# Editing a nanobody against a HAD family hydrolase

The target is a HAD family hydrolase: MLVVFDLDGTLIDSSRSILESHKAAWKSVNAKCPPKEKILKLTGLPLIDIMQKLGPEYDPRALAKVYSQTYMEATRHEKLFDGITELLANKFRAAVATGKSQRGADRVIKHFGFEGRFEVILGGNSVPNPKPNPDLLFSIMESTGTKDLIMVGDTTYDLEMADAAGVRGVGVSWGHHPSKLLSKWAPVVNSVEELRQHLKV

The starting nanobody, numbered sequentially rather than by an antibody scheme: EVQLVESGGGVVQPGGSLRLSCAASGFTISDYVLYWYRQAAGIERELIASIYVAGSTYYVDSVKGRFTISRDNSENTMYLQMNSLRAEDTGLYYCAARLPREPLENGYWGQGTLVTVSS

Computed backbone of the complex, before any changes:
Amino acid sequence: MLVVFDLDGTLIDSSRSILESHKAAWKSVNAKCPPKEKILKLTGLPLIDIMQKLGPEYDPRALAKVYSQTYMEATRHEKLFDGITELLANKFRAAVATGKSQRGADRVIKHFGFEGRFEVILGGNSVPNPKPNPDLLFSIMESTGTKDLIMVGDTTYDLEMADAAGVRGVGVSWGHHPSKLLSKWAPVVNSVEELRQHLKV
Amino acid sequence: EVQLVESGGGVVQPGGSLRLSCAASGFTISDYVLYWYRQAAGIERELIASIYVAGSTYYVDSVKGRFTISRDNSENTMYLQMNSLRAEDTGLYYCAARLPREPLENGYWGQGTLVTVSS
């Protein structure tokens, strides 16, 4: 069994960094920053798509540029969720499927000293169709030689991707989407210890 | 006041062994995830080994079976036993420490100890 993790909202608590980066981006175009709830609902999609949905009257590339510059100055605020380090210290097969760019995913792995912990790390721009399409999981299957996957994620985008790929999913309640939305797609766990027990690792 | 100090580097022939030490002061290593990184000339630091709070260890493929990370909590010191050394193991070896929730950016780093593998 290969466990596939999302990053933001699943392994890493990046909410402070995300919100600070949105505040800067919207200020740069003299616009009111969207409400936190609206931002977090879209988190997990590609950044360009998020900006286009939040402010269709603005250039999404201009917003994304300021967002990304600000985010790189805020990476020290990224934390692992409680229990994640202990979970990943166990010996089991793991991979990453994230909406972040490949460069962003690789940075996070290095940032927390997880180089070599994951058999494959794929960002959203590494495949033709990002979440909720199954492309990331199909690429992981090909790279690792196994179809026995379980997708661990905090958004409906993660669990929709798993369903589309014919892969088991498990939702985590501590991230961006509420348990009520996630439970429509997969079983939901409320702590990293419950996740560990569900995964039998 | 907080320090990580590496020692034990030197010049060794291919196939030889070295034992590196990383002595911590100003904090207790038993609460930290601990790492060895190395940096060859002209490239970025690369992770080579880690030891977690509960004692489990991780190694990159290039050093598996040759290197052993360990720690002695009573001495507040981490070690790297390096066996079957190769020329490509030459570099500056750093130790690092982070709390379980923190990124390495917010953790502690040593100054490095030089290992040269040459005939």
């Amino acid at each position: 069994m290969l466990v596939v993790f999302d990053l933001d909202g699943t392994l890493i608590d990046s909410s402070r960094s995300i919100l600070e980066s949105h505040k800067a981006a919207w200020k740069s175009v003299n616009a009111k920053c969207p409400p936190k709830e609206k931002i977090l609902k879209l988190t997990g999609l590609p950044l360009i798509d998020i900006m286009q949905k939040l402010g269709p009257e603005y250039d999404p590339r201009a917003l994304a540029k300021v967002y990304s510059q600000t985010y790189m100055e805020a990476t020290r605020h990224e934390k692992l969720f409680d229990g994640i380090t202990e979970l990943l210290a166990n010996k089991f097969r793991a991979a990453v499927a994230t909406g972040k760019s490949q460069r962003g995913a690789d940075r996070v792995i290095k940032h927390f000293g997880f180089e070599g912990r994951f058999e494959v790390i794929l960002g959203g721009n590494s495949v033709p169709n990002p979440k909720p399409n199954p492309d990331l999981l199909f690429s992981i299957m090909e790279s690792t030689g196994t179809k026995d996957l379980i997708m661990v994620g905090d958004t409906t985008y993660d669990l929709e991707m798993a369903d589309a790929a014919g892969v088991r999913g498990v939702g985590v309640s501590w991230g961006h989407h509420p348990s009520k939305l996630l439970s429509k797609w997969a079983p939901v766990v409320n702590s990293v210890e419950e996740l560990r027990q569900h995964l039998k690792v | 006041e907080v320090q990580l100090v590496e020692s034990g580097g030197g010049v060794v022939q291919p196939g030889g062994s070295l034992r590196l030490s990383c002595a911590a002061s100003g904090f207790t290593i038993s609460d930290y995830v601990l790492y060895w990184y190395r940096q060859a000339a002209g490239i970025e630091r690369e992770l080579i080994a880690s030891i977690y709070v509960a004692g489990s260890t991780y190694y990159v493929d290039s050093v598996k079976g040759r290197f052993t990370i360990s720690r002695d909590n009573s001495e507040n010191t981490m070690y790297l036993q390096m066996n079957s050394l190769r020329a490509e193991d030459t570099g500056l070896y750093y130790c690092a420490a982070r709390l379980p929730r923190e990124p390495l950016e917010n953790g502690y780093w040593g100054q490095g100890t030089l290992v040269t593998v040459s005939s």

Every structure and outcome here is a computed prediction, with nothing measured in the lab.

Variant 1. In the binder's CDR3 loop, Asn106 hydrogen-bonds to the backbone of target Arg76. What does Asn106→Leu do? Prediction: the variant is far less likely to bind, by the model, so the starting design remains the baseline. No reliable binding pose emerges. Leucine's side chain cannot make that hydrogen bond and presumably offers nothing suitable in exchange.

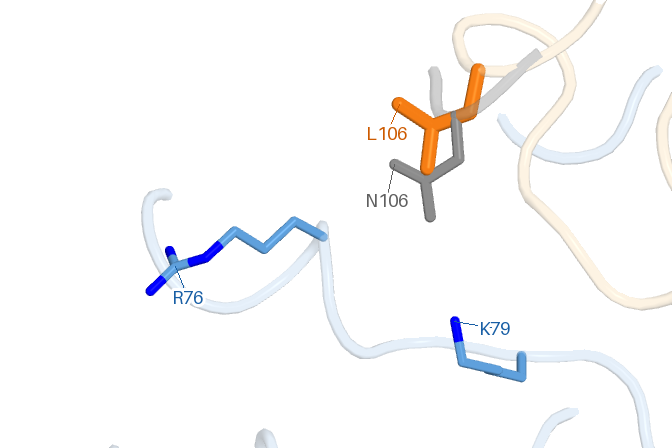
Asn106→Leu, with the old side chain in gray, the new one in orange, and target Arg76 and Lys79 in blue. The close-ups each come from a single predicted structure, whose polar contacts are dashed; the description keeps to bonds found in a majority of the models.

Variant 2. Glu102, also in CDR3, rests against target Lys79 and forms a salt bridge with it. How does Glu102→Gly fare? Prediction: modelled affinity is much lower, and the nanobody cannot be placed with confidence. Glycine removes both the charge and the packing surface, and may also loosen the loop.

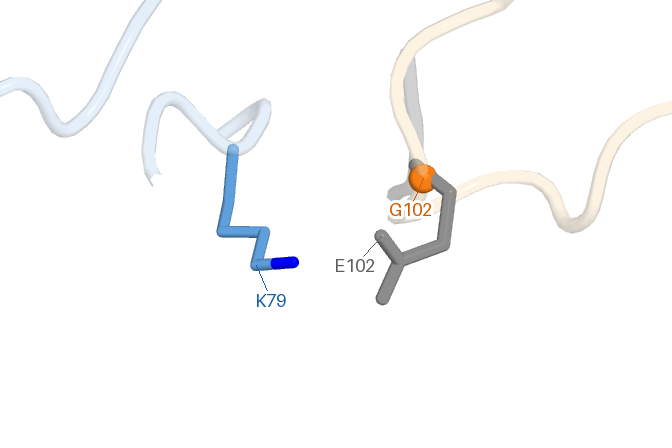
Glu102→Gly, overlaid on the baseline beside target Lys79.

Variant 3. What if Glu102→Tyr replaces the same partner of target Lys79 with an aromatic ring? Prediction: the model finds binding far less likely and gives no dependable pose. Tyrosine could lie along a lysine, but it is neutral, which suggests that bulk cannot stand in for the salt bridge.

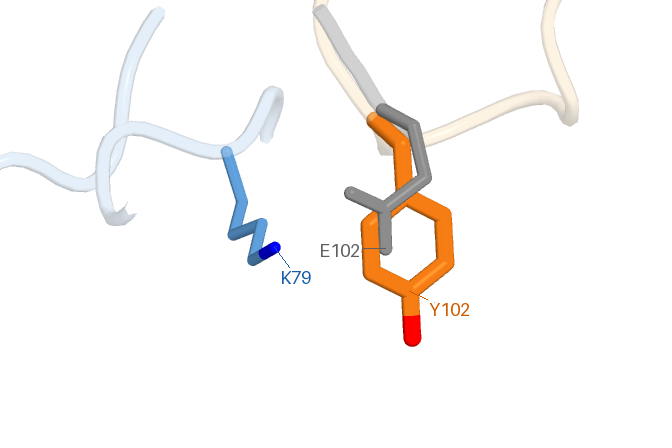
Glu102→Tyr, overlaid on the baseline with target Lys79 shown.

Variant 4. Thr57 in the binder's CDR2 uses its backbone to hydrogen-bond to target Lys91. What follows from Thr57→Asp? Prediction: computed affinity is lower than the baseline's. The backbone bond survives, and the added negative charge gains no salt bridge to the lysine. The contacts do not explain the decline.

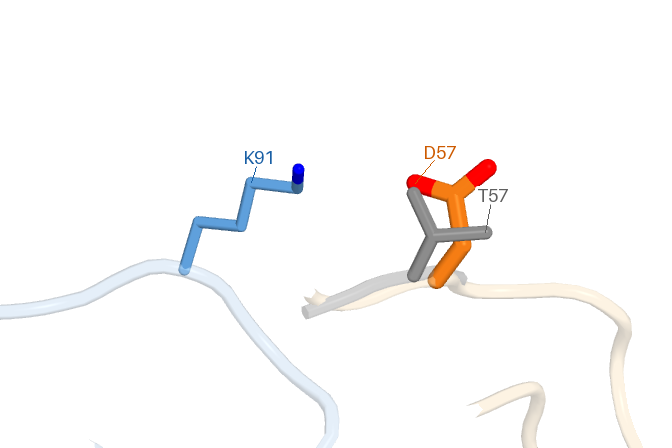
Thr57→Asp next to target Lys91.

Variant 5. CDR3's Pro103 sits against His111 and Phe112 on a target helix. How does Pro103→Thr compare? Prediction: this variant is much less likely to bind, by the model. Threonine touches the same pair, but binder Glu102 stops packing against target Lys79, and binder Glu105 loses its contacts with target Thr75 and Arg76. Proline's rigid ring probably holds the loop in a shape that positions its neighbors.

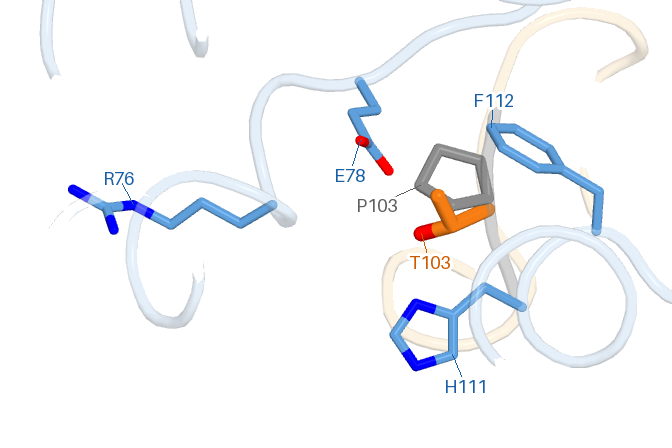
Pro103→Thr among target Arg76, Glu78, His111 and Phe112.

Variant 6. Glu102→Gln turns the binder's acid facing target Lys79 into an amide. What is the effect? Prediction: expected affinity falls far below the baseline's, with no trustworthy pose. Glutamine has nearly the size and shape of glutamate, so the negative charge looks like the important feature.

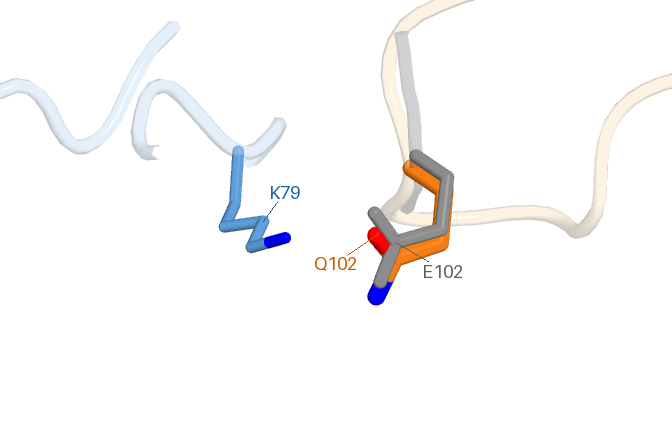
Glu102→Gln, superposed on the baseline near target Lys79.

Variant 7. Back at binder Asn106, which bonds to the backbone of target Arg76, what does Asn106→Tyr bring? Prediction: modelled affinity is higher, and this variant becomes the baseline. Tyr106 lies against target Arg76 and His111. Elsewhere, binder Tyr37 gains packing with target Glu115, binder Leu104 does so with target Phe112, and binder Tyr58 hydrogen-bonds to the backbone of target Gly116. Binder Glu105 gives up its contacts with target Thr75 and Arg76. A flat aromatic ring suits the planar groups of arginine and histidine, which may be why tyrosine makes up for the lost asparagine bond while leucine does not.

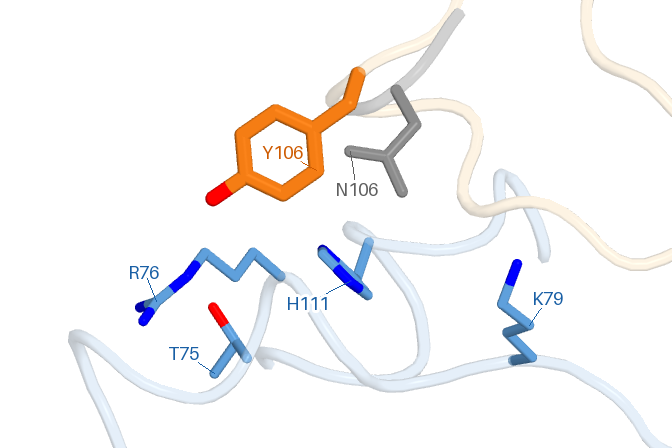
Asn106→Tyr with target Thr75, Arg76, Lys79 and His111.

Variant 8. Arg101 in CDR3 hydrogen-bonds to the backbone of target Leu80 through both its main chain and its side chain, and meets target Asp82 with packing and a salt bridge. What happens with Arg101→Thr? Prediction: binding is less likely than for the new baseline, by the model. Threonine keeps the main-chain bond and still touches Asp82. The side-chain hydrogen bond and salt bridge disappear, which plausibly accounts for the cost.

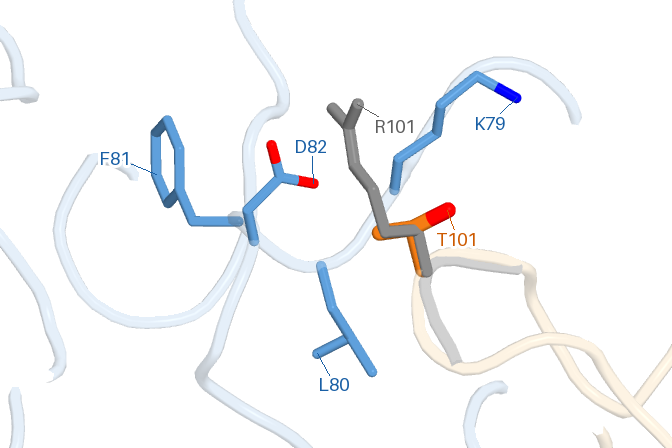
Arg101→Thr alongside target Lys79, Leu80, Phe81 and Asp82.

Variant 9. Binder Glu102 still pairs with target Lys79 in this baseline. Where does Glu102→Ser, a small polar replacement, lead? Prediction: computed affinity drops sharply. Serine finds no lasting contact with the target, and the nanobody shifts position. The salt bridge may help fix where the binder docks.

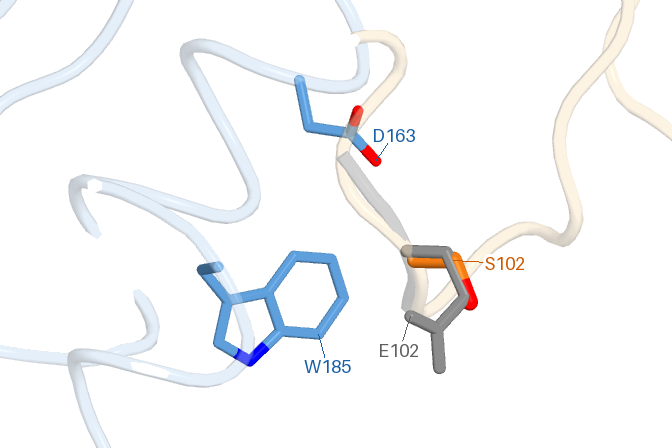
Glu102→Ser with the binders overlaid and target Asp163 and Trp185 drawn.

Variant 10. Glu105 in CDR3 engages target His111 through packing, a bond between their backbones and a further hydrogen bond. What comes of shortening it by one carbon with Glu105→Asp? Prediction: the variant is more likely to bind, by the model, and Asp105 joins Tyr106 in the baseline. Aspartate makes the same contacts, so these do not explain the gain. One possibility is that a shorter side chain gives up less freedom on binding.

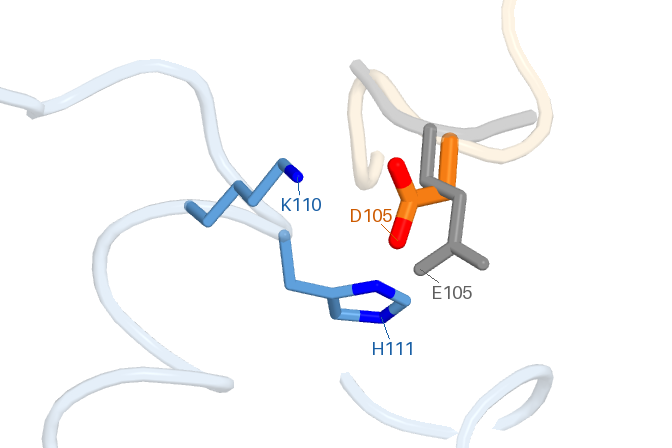
Glu105→Asp beside target Lys110 and His111.

Variant 11. CDR3's Arg98 hydrogen-bonds to target Thr85 and to the backbone of target Phe112. How does Arg98→Lys, which keeps the positive charge, perform? Prediction: expected affinity is far lower, and the pose is uncertain. Arginine's broad guanidinium group can donate hydrogen bonds to separate partners, a span that lysine's single amine probably cannot cover.

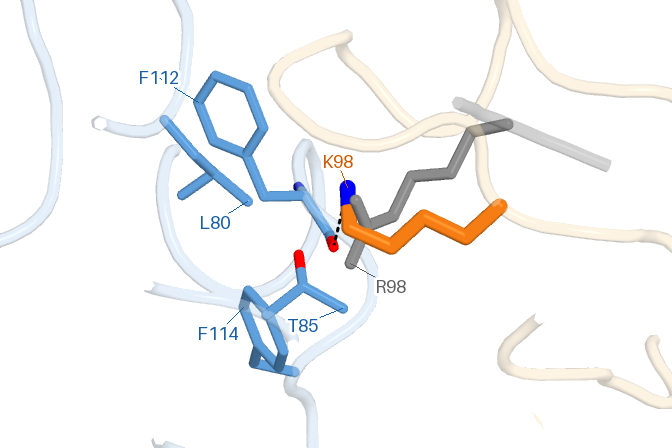
Arg98→Lys amid target Leu80, Thr85, Phe112 and Phe114.

Variant 12. Tyr52 in CDR2 covers target Thr85, Ala89 and Phe114. What does Tyr52→Val change? Prediction: the model makes binding much less likely. Val52 instead touches target Asp163, outside the original site. Binder Ser56 and Thr57 lose their hydrogen bonds to target Ala89 and Lys91, and binder Pro100 no longer packs against target Thr85. Valine seems too small to fill the ring's place and keep the nanobody seated.

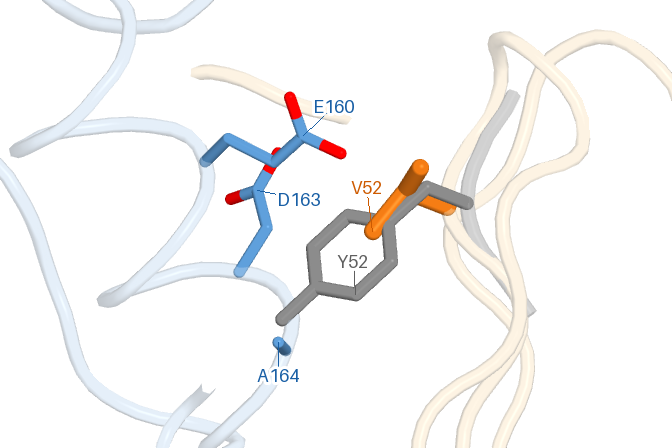
Tyr52→Val with the binders overlaid and target Glu160, Asp163 and Ala164 drawn.

Variant 13. In CDR1, Tyr35 hydrogen-bonds to the backbone of target Phe112 and leans on target Gly113. What happens when Tyr35→Phe removes its hydroxyl? Prediction: modelled affinity is much lower. The ring still meets Gly113, but the hydrogen bond is gone, suggesting that this single polar contact matters a great deal.

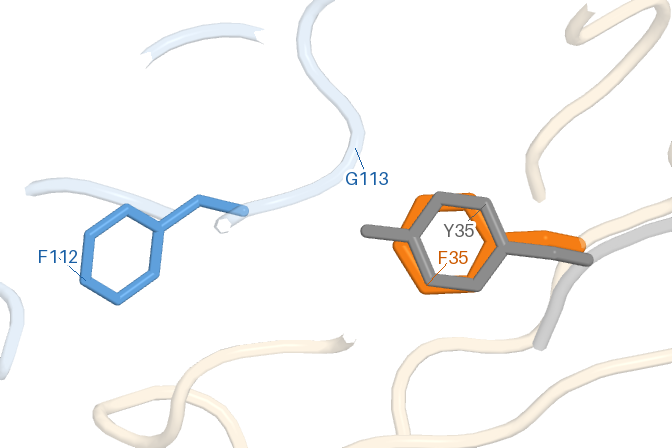
Tyr35→Phe next to target Phe112 and Gly113.

Variant 14. Binder Arg98 links target Thr85 and Phe112. How does a neutral hydrogen-bond donor do there, with Arg98→Gln? Prediction: the variant is far less likely to bind, by the model, and has no convincing pose. Taken with the lysine result, this points to a need for arginine's particular reach and geometry.

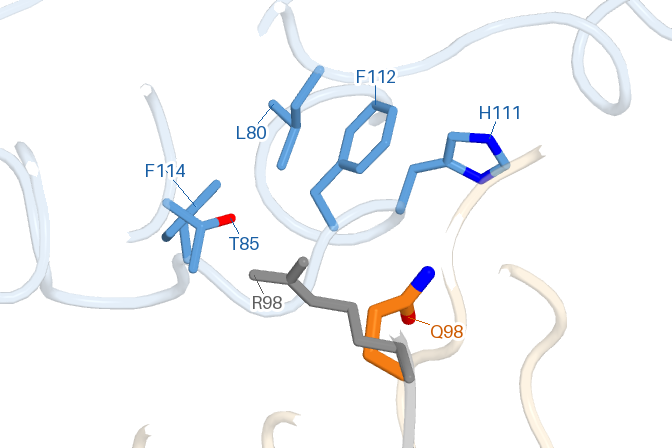
Arg98→Gln, overlaid on the baseline among target Leu80, Thr85, His111, Phe112 and Phe114.

Variant 15. Glu102→Arg reverses the charge of the binder residue paired with target Lys79. What results? Prediction: computed affinity is far lower, and the model cannot settle on a pose. The salt bridge is no longer possible, and the two positive side chains may also repel each other.

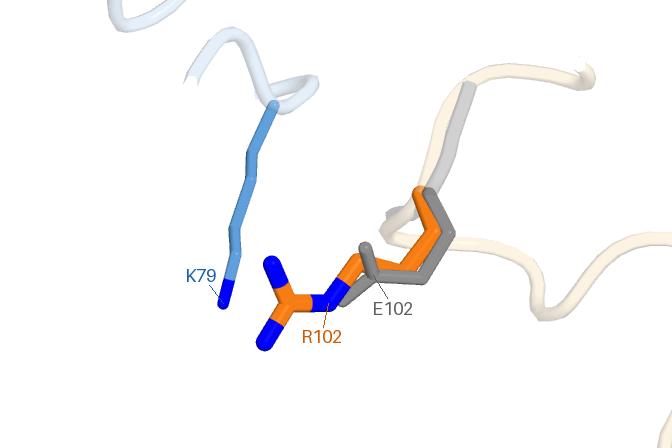
Glu102→Arg, superposed on the baseline beside target Lys79.

Variant 16. Val33 in CDR1 only grazes target Thr85. What does one more carbon do, in Val33→Ile? Prediction: expected affinity is lower, so the baseline stands. Isoleucine now packs against Thr85, an added contact that does not explain the decline. It might crowd a spot already used by binder Tyr52, Arg98 and Pro100.

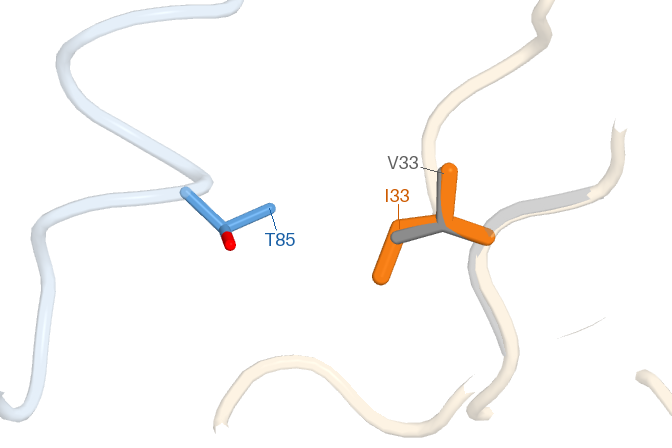
Val33→Ile beside target Thr85.

The best design carries Asn106→Tyr and Glu105→Asp. Its interface is modelled with confidence, and its predicted affinity is far higher than the starting nanobody's.

The final sequence: EVQLVESGGGVVQPGGSLRLSCAASGFTISDYVLYWYRQAAGIERELIASIYVAGSTYYVDSVKGRFTISRDNSENTMYLQMNSLRAEDTGLYYCAARLPREPLDYGYWGQGTLVTVSS

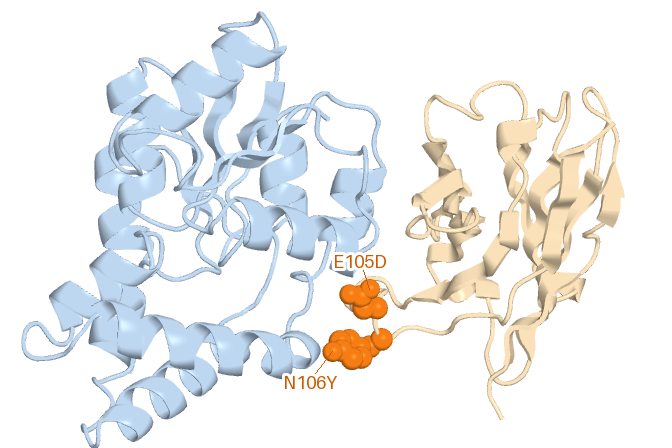
The whole final complex, with the target in pale blue, the binder in pale orange, and the edited side chains Asp105 and Tyr106 as orange spheres.

Against this target, the predictions favor a binder with precise polar anchors. These are glutamate at 102 for target Lys79, arginine at 98 to span target Thr85 and the Phe112 backbone, and tyrosine at 35 to offer that same backbone a hydroxyl. Arginine at 101, facing target Leu80 and Asp82, also appears to help. For shape and packing, the model prefers the binder's Pro103 against the target helix, its broad Tyr52 ring over target Thr85, Ala89 and Phe114, its short Asp105 beside target His111, and its aromatic Tyr106 against target Arg76 and His111.

The predictions argue most strongly against neutralizing or reversing the binder's charge at 102, shrinking Tyr52, replacing Pro103 with threonine or putting leucine at 106. They also disfavor aspartate at 57 and extra bulk at 33. Even conservative swaps, such as lysine at 98 or phenylalanine at 35, are predicted to be costly when they alter the group that makes an anchoring hydrogen bond.